# Nanobody mutations against a Parabacteroides lipocalin-like protein

The target is a lipocalin-like domain-containing protein from Parabacteroides.

Target sequence: MFGKWQLQKVEASGNVQNVDTVYFNFEHSLFMYQVYVTEIDSFRHQYGYNTLEGEKTLLLELENDPRPISKFLPYTDWNSSKQTYTIDKLESKQLILSREGKTYTFRKF

Starting nanobody, numbered sequentially along the chain: QVQLVESGGGLVQAGGSLRLSCAASGSIPSIGKRGWYRQAPGKQRELVAAINGLGTITYADSVKGRFTLSRDNAKNTVYLQMNSLKPEDTAVYYCNVETDTDYWGQGTQVTVSS

A model of the two together, with the target as the first chain:
Amino acid sequence: MFGKWQLQKVEASGNVQNVDTVYFNFEHSLFMYQVYVTEIDSFRHQYGYNTLEGEKTLLLELENDPRPISKFLPYTDWNSSKQTYTIDKLESKQLILSREGKTYTFRKF
Amino acid sequence: QVQLVESGGGLVQAGGSLRLSCAASGSIPSIGKRGWYRQAPGKQRELVAAINGLGTITYADSVKGRFTLSRDNAKNTVYLQMNSLKPEDTAVYYCNVETDTDYWGQGTQVTVSS
């Protein structure tokens, strides 16, 4: 899972939302949620941790330090500092995550 | 210059419909949390509907099934379709964009008569 992954689409209830501004970054236990904000030509990001439980369960947590996560969560679909995903596919160039009826397709960046 | 421009408010009879629009100008991010709050006289401002950066929509229980929030990222605009309006929906409706910085519109009056 090491490296930078760019979100390509989010699928829910037969609807597809194309996305190209969101990145998940992994390095060992480290995780960074990153969003490109086109209107200001700038990135926003939040650091945290990833934990793999078994082969299919990915636990992600964002730290509330040094920046409050309340300043970052509006750019996401998270409502708290923690989210759990199922890994549906992990290949050299494709990562597919799911949770609560949503499917997130990433490409290796 | 950065601002939110609200439109679509007005007077309507109970059971009627209105469509509110909120256009953002300048460098207001299109992918921040965006939505509508309302405030009736003597009451606290309350969330009506909001959409976050990845498209999750939240509605207040009192409007669920009657109101529909949508957005057009190309126009940096959000819409609130309000159907089956009730006198209890009477309030000033405020557009909001939440990012690192909060942005608020000036408000638009919605009045629902019996």
């Amino acid at each position: 899972m090491f490296g930078k992954w760019q979100l390509q689409k989010v699928e829910a209830s037969g609807n597809v939302q194309n996305v190209d501004t969101v990145y998940f970054n992994f390095e060992h236990s480290l995780f960074m949620y990153q969003v490109y904000v086109t209107e200001i030509d700038s990135f926003r990001h939040q650091y945290g941790y990833n934990t793999l439980e078994g082969e299919k369960t990915l636990l992600l947590e964002l730290e509330n330090d040094p920046r409050p996560i309340s300043k970052f969560l509006p750019y996401t679909d998270w409502n708290s500092s923690k989210q759990t995903y199922t890994i549906d596919k992990l290949e050299s160039k494709q990562l597919i995550l799911s949770r609560e009826g949503k499917t997130y397709t990433f490409r290796k960046f | 210059q950065v601002q939110l421009v609200e439109s679509g408010g007005g007077l309507v009879q109970a059971g009627g419909s209105l469509r509110l629009s909120c256009a953002a100008s300048g460098s207001i991010p299109s992918i921040g949390k965006r939505g509508w709050y309302r405030q009736a006289p003597g009451k606290q401002r309350e969330l009506v509907a909001a959409i976050n950066g990845l498209g999750t929509i939240t509605y207040a229980d009192s409007v669920k099934g009657r109101f529909t929030l949508s957005r057009d990222n190309a126009k940096n605009t959000v819409y609130l379709q309000m159907n089956s309006l009730k006198p209890e929906d009477t309030a000033v409706y405020y557009c909001n964009v939440e990012t690192d910085t909060d942005y608020w519109g000036q408000g638009t009056q919605v009045t629902v008569s019996s």

All structures and changes in binding described here are predictions, not measurements.

## The CDR2 loop

The first design changes binder Leu54 to Arg, and the calculation strongly disfavors it. Leucine rests against the target's Leu7, Val19 and Asp77, whereas the arginine variant cannot be placed reliably. A long, charged side chain probably suits this largely nonpolar patch poorly, despite the nearby aspartate.

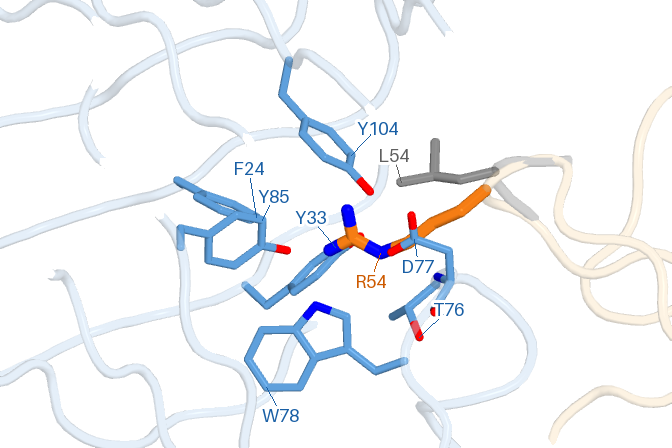
Leu54 to Arg, overlaid on the parent's pose near target Tyr33, Thr76, Asp77 and Tyr104, with the old side chain gray, the new one orange and target residues blue. Each close-up shows one of several predicted models, with close polar atoms joined by dashes; the text counts only contacts that most of the models share.

Mutating binder Gly53 to Arg also ranks far worse. The glycine backbone forms hydrogen bonds with the backbone of target Pro74 and Thr76, but with arginine no dependable binding pose emerges. So close an approach likely leaves too little room for a large side chain.

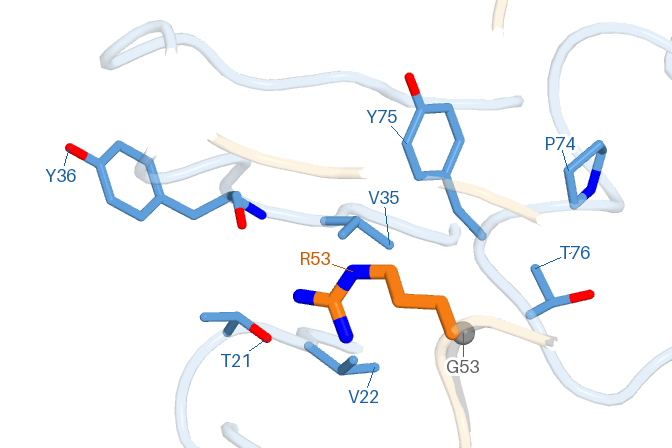
Gly53 to Arg, overlaid on the parent's pose near target Pro74, Tyr75 and Thr76.

The design with binder Asn52 to Asp ranks better and becomes the parent sequence. Asparagine hydrogen-bonds to the backbone of target Thr76 and touches Asp77. Aspartate gives up that bond and sets a like charge beside Asp77, while binder Gly53 loses its bond to target Pro74 and binder Leu54 leaves target Val19. These contacts do not explain the gain.

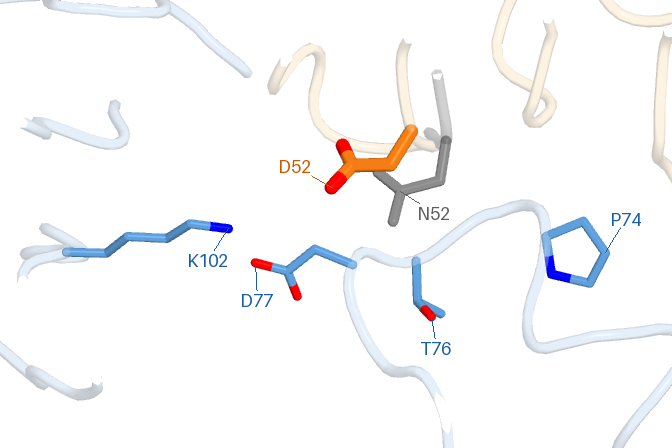
Asn52 to Asp, with target Pro74, Thr76, Asp77 and Lys102.

Binder Gly53 to Ala is favored by the calculation and is carried forward. The backbone hydrogen bond to target Thr76 gives way to packing against Tyr75 and Thr76, and binder Leu54 regains target Val19. The site seems to have room for a methyl group, though not for arginine.

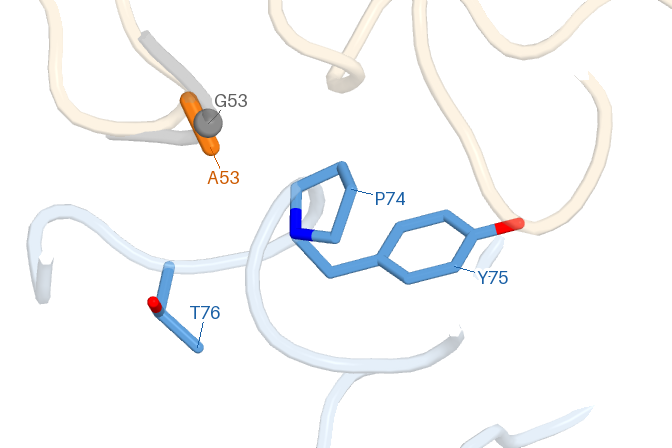
Gly53 to Ala, with target Pro74, Tyr75 and Thr76.

## The CDR1 loop

Changing binder Gly32 to Met ranks worse. Glycine only grazes target Pro74, while methionine lies against Pro74 and Tyr75, and binder Asp100 gains a salt bridge to target Lys71. However, the backbone hydrogen bond between binder Lys33 and target Pro74 disappears, as does the packing of binder Ile31 on target Val37 and binder Leu54 on target Val19. The added bulk may displace its neighbors.

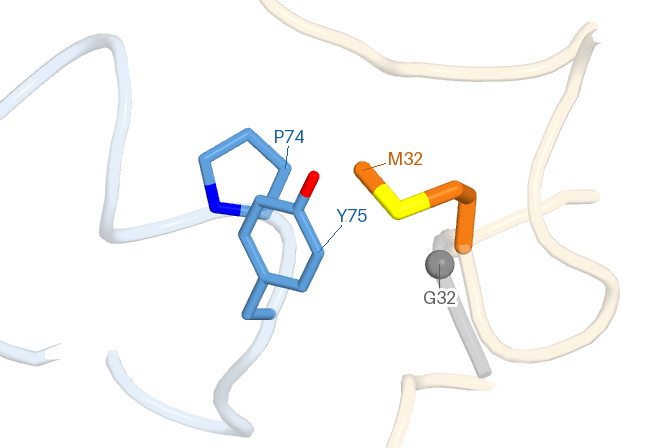
Gly32 to Met, with target Pro74 and Tyr75.

The calculation disfavors binder Ile31 to Leu. Isoleucine touches target Val37 and Tyr75, but leucine meets Thr21 instead. Target Tyr75 also loses its contact with binder Pro29 and its hydrogen bond to binder Asp100. Since the two side chains are isomers, shape is the likely cause.

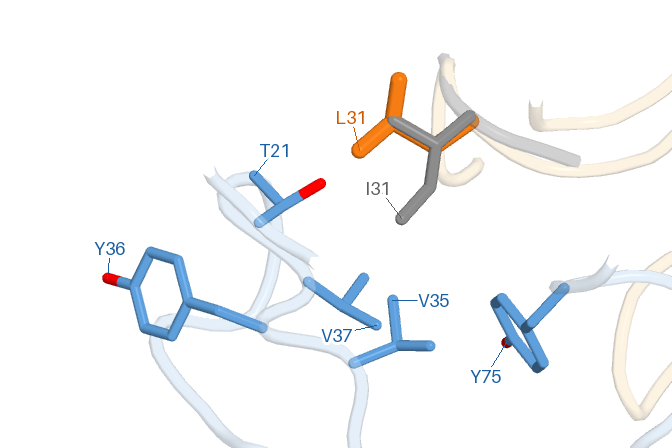
Ile31 to Leu, with target Thr21, Val37 and Tyr75.

With binder Ser30 to Asp, the design ranks far worse. Serine hydrogen-bonds to target Glu39 through both its backbone and its hydroxyl. Aspartate keeps only the backbone bond and brings a negative charge up to the glutamate, so repulsion probably replaces attraction. Binder Pro29 and Asp100 again lose their respective packing and hydrogen bond with target Tyr75.

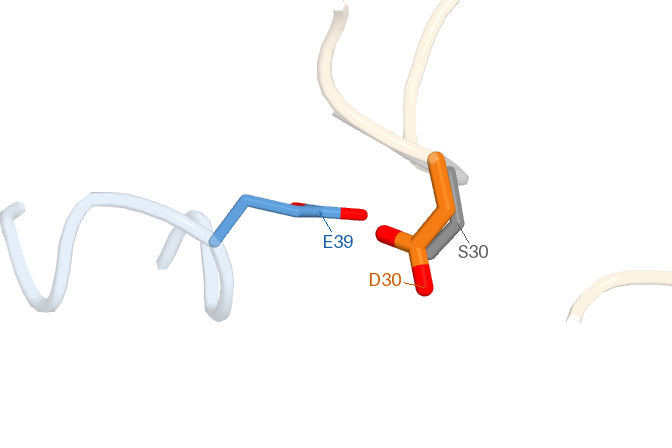
Ser30 to Asp, with target Glu39.

## Around the target's Pro74 and Tyr75

In CDR3, binder Glu98 to Trp is strongly disfavored by the calculation. Both side chains lean on target Pro74, and binder Asp52 gains a salt bridge to target Lys102. Yet binder Lys33 loses its backbone bond to that proline, and binder Pro29 and Leu54 part from target Val37 and Val19, respectively. The bulky ring may shift the whole nanobody.

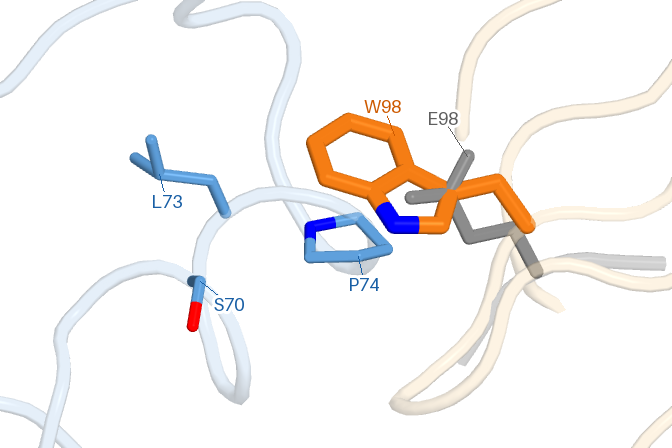
Glu98 to Trp, with target Ser70, Leu73 and Pro74.

Back in CDR1, binder Ile31 to Asn ranks far better and joins the parent sequence. Asparagine gives up the contact with target Val37, keeps the one with Tyr75 and adds a hydrogen bond to the backbone of Tyr36, in a strand. Its amide appears to satisfy a polar backbone group, which neither isoleucine nor leucine can do.

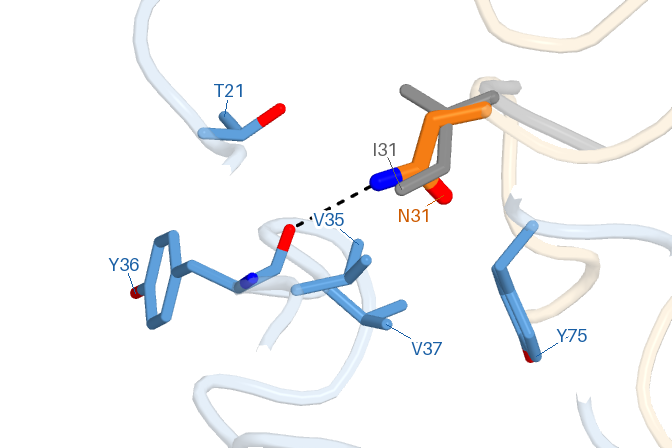
Ile31 to Asn, with target Tyr36, Val37 and Tyr75.

The design carrying binder Gly32 to His ranks far worse. Histidine presses on target Pro74 and Tyr75, which glycine only brushes, and salt bridges appear from binder Asp52 to target Lys102 and from binder Asp100 to target Lys71. But binder Asn31 loses its hold on target Tyr36 and Tyr75, and binder Lys33 its bond to target Pro74. As with methionine, bulk here seems to disrupt more than it adds.

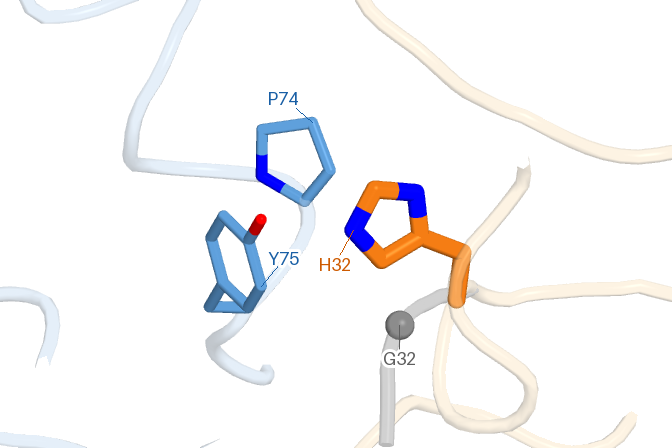
Gly32 to His, with target Pro74 and Tyr75.

Binder Glu98 to Lys leaves the ranking about the same and is not kept. Lysine rests on target Pro74 as glutamate does. Elsewhere, binder Thr56 gains packing on target Lys102 and binder Asp100 loses it on target Lys71. Given the tryptophan result, position 98 appears more sensitive to bulk than to charge.

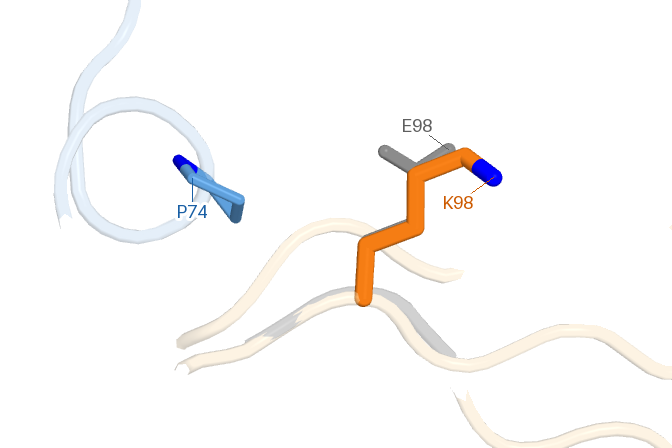
Glu98 to Lys, with target Pro74.

Shortening binder Asn31 to Ser is disfavored by the calculation. Serine makes only glancing contact with target Val37, Pro74 and Tyr75, and the hydrogen bond to the backbone of Tyr36 is gone. Polarity alone seems insufficient without the reach of asparagine.

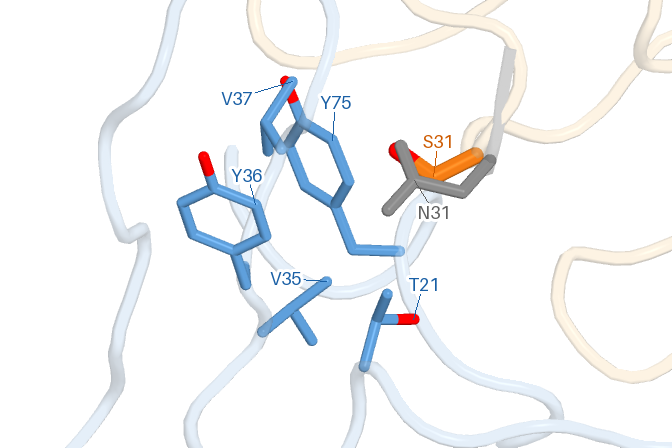
Asn31 to Ser, with target Tyr36, Val37 and Tyr75.

## The flanks of the interface

In CDR2, binder Leu54 to Pro ranks far worse. Leucine in the parent sequence covers target Leu7, Val10, Val19 and Asp77, whereas the proline variant has no trustworthy pose. Proline is nonpolar but short, and it constrains the backbone, so it may miss the patch or distort the loop.

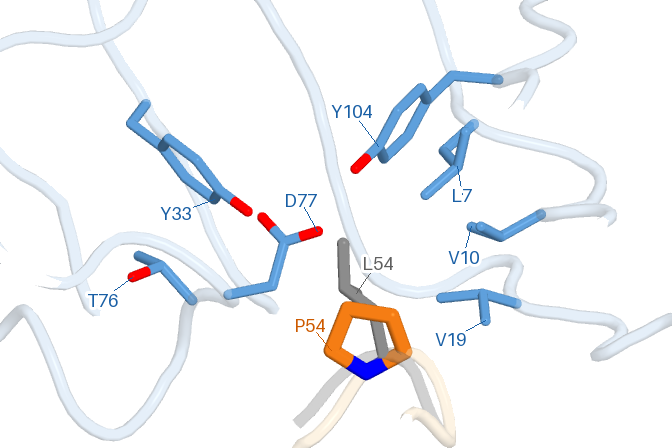
Leu54 to Pro, overlaid on the parent's pose near target Leu7, Val10, Val19 and Asp77.

The calculation is essentially indifferent to binder Asp102 to Glu, and the parent sequence stays. Neither version of this CDR3 residue touches the target consistently, which probably explains why the extra length matters so little.

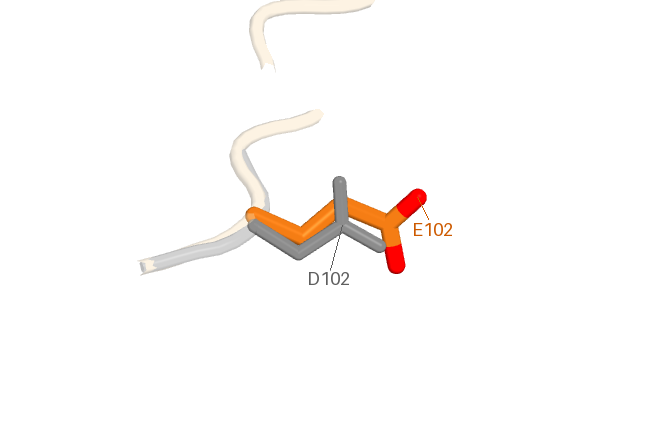
Asp102 to Glu, with no target residue close enough to be drawn.

Binder Asp100 to Glu ranks about level with the parent sequence and is not adopted. Both acids form a salt bridge with target Arg44, hydrogen-bond to Tyr75 and pack against Lys71 and Tyr75, with glutamate also packing on Arg44. The carboxylate apparently reaches its partners at either length.

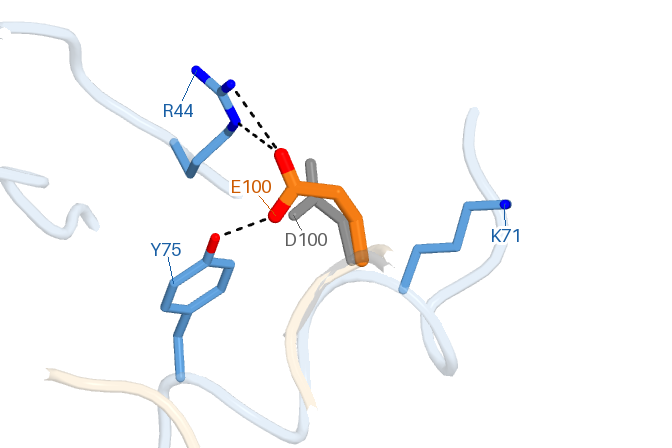
Asp100 to Glu, with target Arg44, Lys71 and Tyr75.

In CDR1, binder Ser27 to Thr makes little difference to the ranking, so serine remains. Serine skims target Glu39 and Ile40, while threonine settles against Ile40. This added contact seems too peripheral to matter.

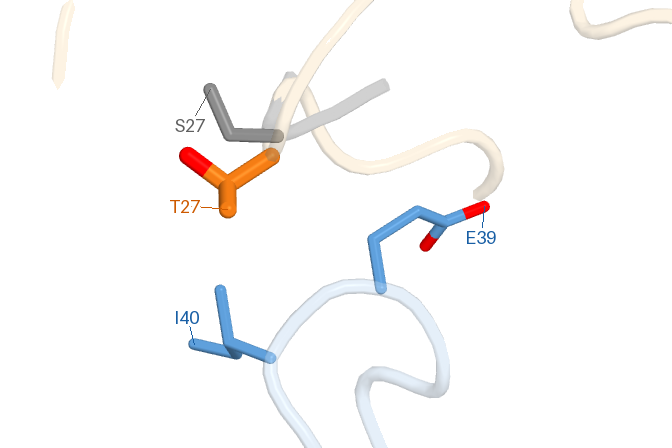
Ser27 to Thr, with target Glu39 and Ile40.

## What the target wants from a binder

The best design combines Ile31 to Asn, Asn52 to Asp and Gly53 to Ala. It ranks far better than the starting nanobody, and its interface is predicted with confidence.

Final sequence: QVQLVESGGGLVQAGGSLRLSCAASGSIPSNGKRGWYRQAPGKQRELVAAIDALGTITYADSVKGRFTLSRDNAKNTVYLQMNSLKPEDTAVYYCNVETDTDYWGQGTQVTVSS

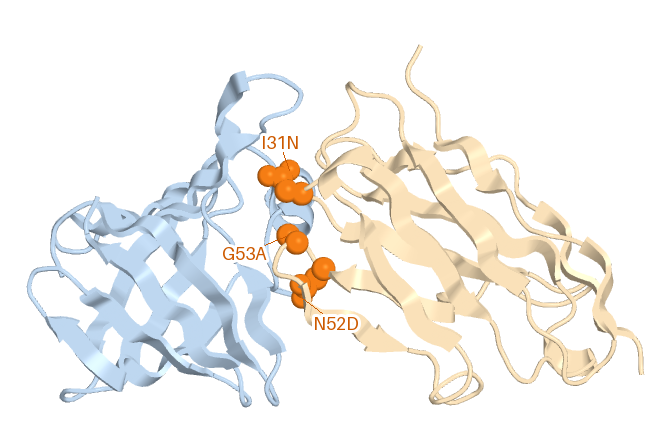
The final complex, with the target pale blue, the binder pale orange and the side chains that differ from the start as orange spheres.

The predictions favor a close fit of all three binder loops around the target's helical Pro74 and Tyr75. In CDR1, they favor Ser30 as a hydrogen-bond donor to target Glu39 and Asn31 as a partner for the backbone of target Tyr36. They also favor glycine at position 32, which seems to let binder Lys33 keep its backbone bond to target Pro74.

In CDR2, the predictions prefer a small alanine at position 53 and leucine at 54, against the target's nonpolar Leu7, Val10 and Val19. Aspartate outranks asparagine at 52, for reasons that remain unclear. In CDR3, either acid at 100 pairs with target Arg44, and a flexible side chain of either charge serves at 98. Conservative changes at binder positions 27 and 102 have little predicted effect.

The calculation disfavors bulk at binder positions 32, 53 and 98, a negative charge at 30, leucine or serine at 31, and arginine or proline at 54. Added packing or salt bridges do not compensate in these designs when the backbone hydrogen bond from binder Lys33 to target Pro74 is lost.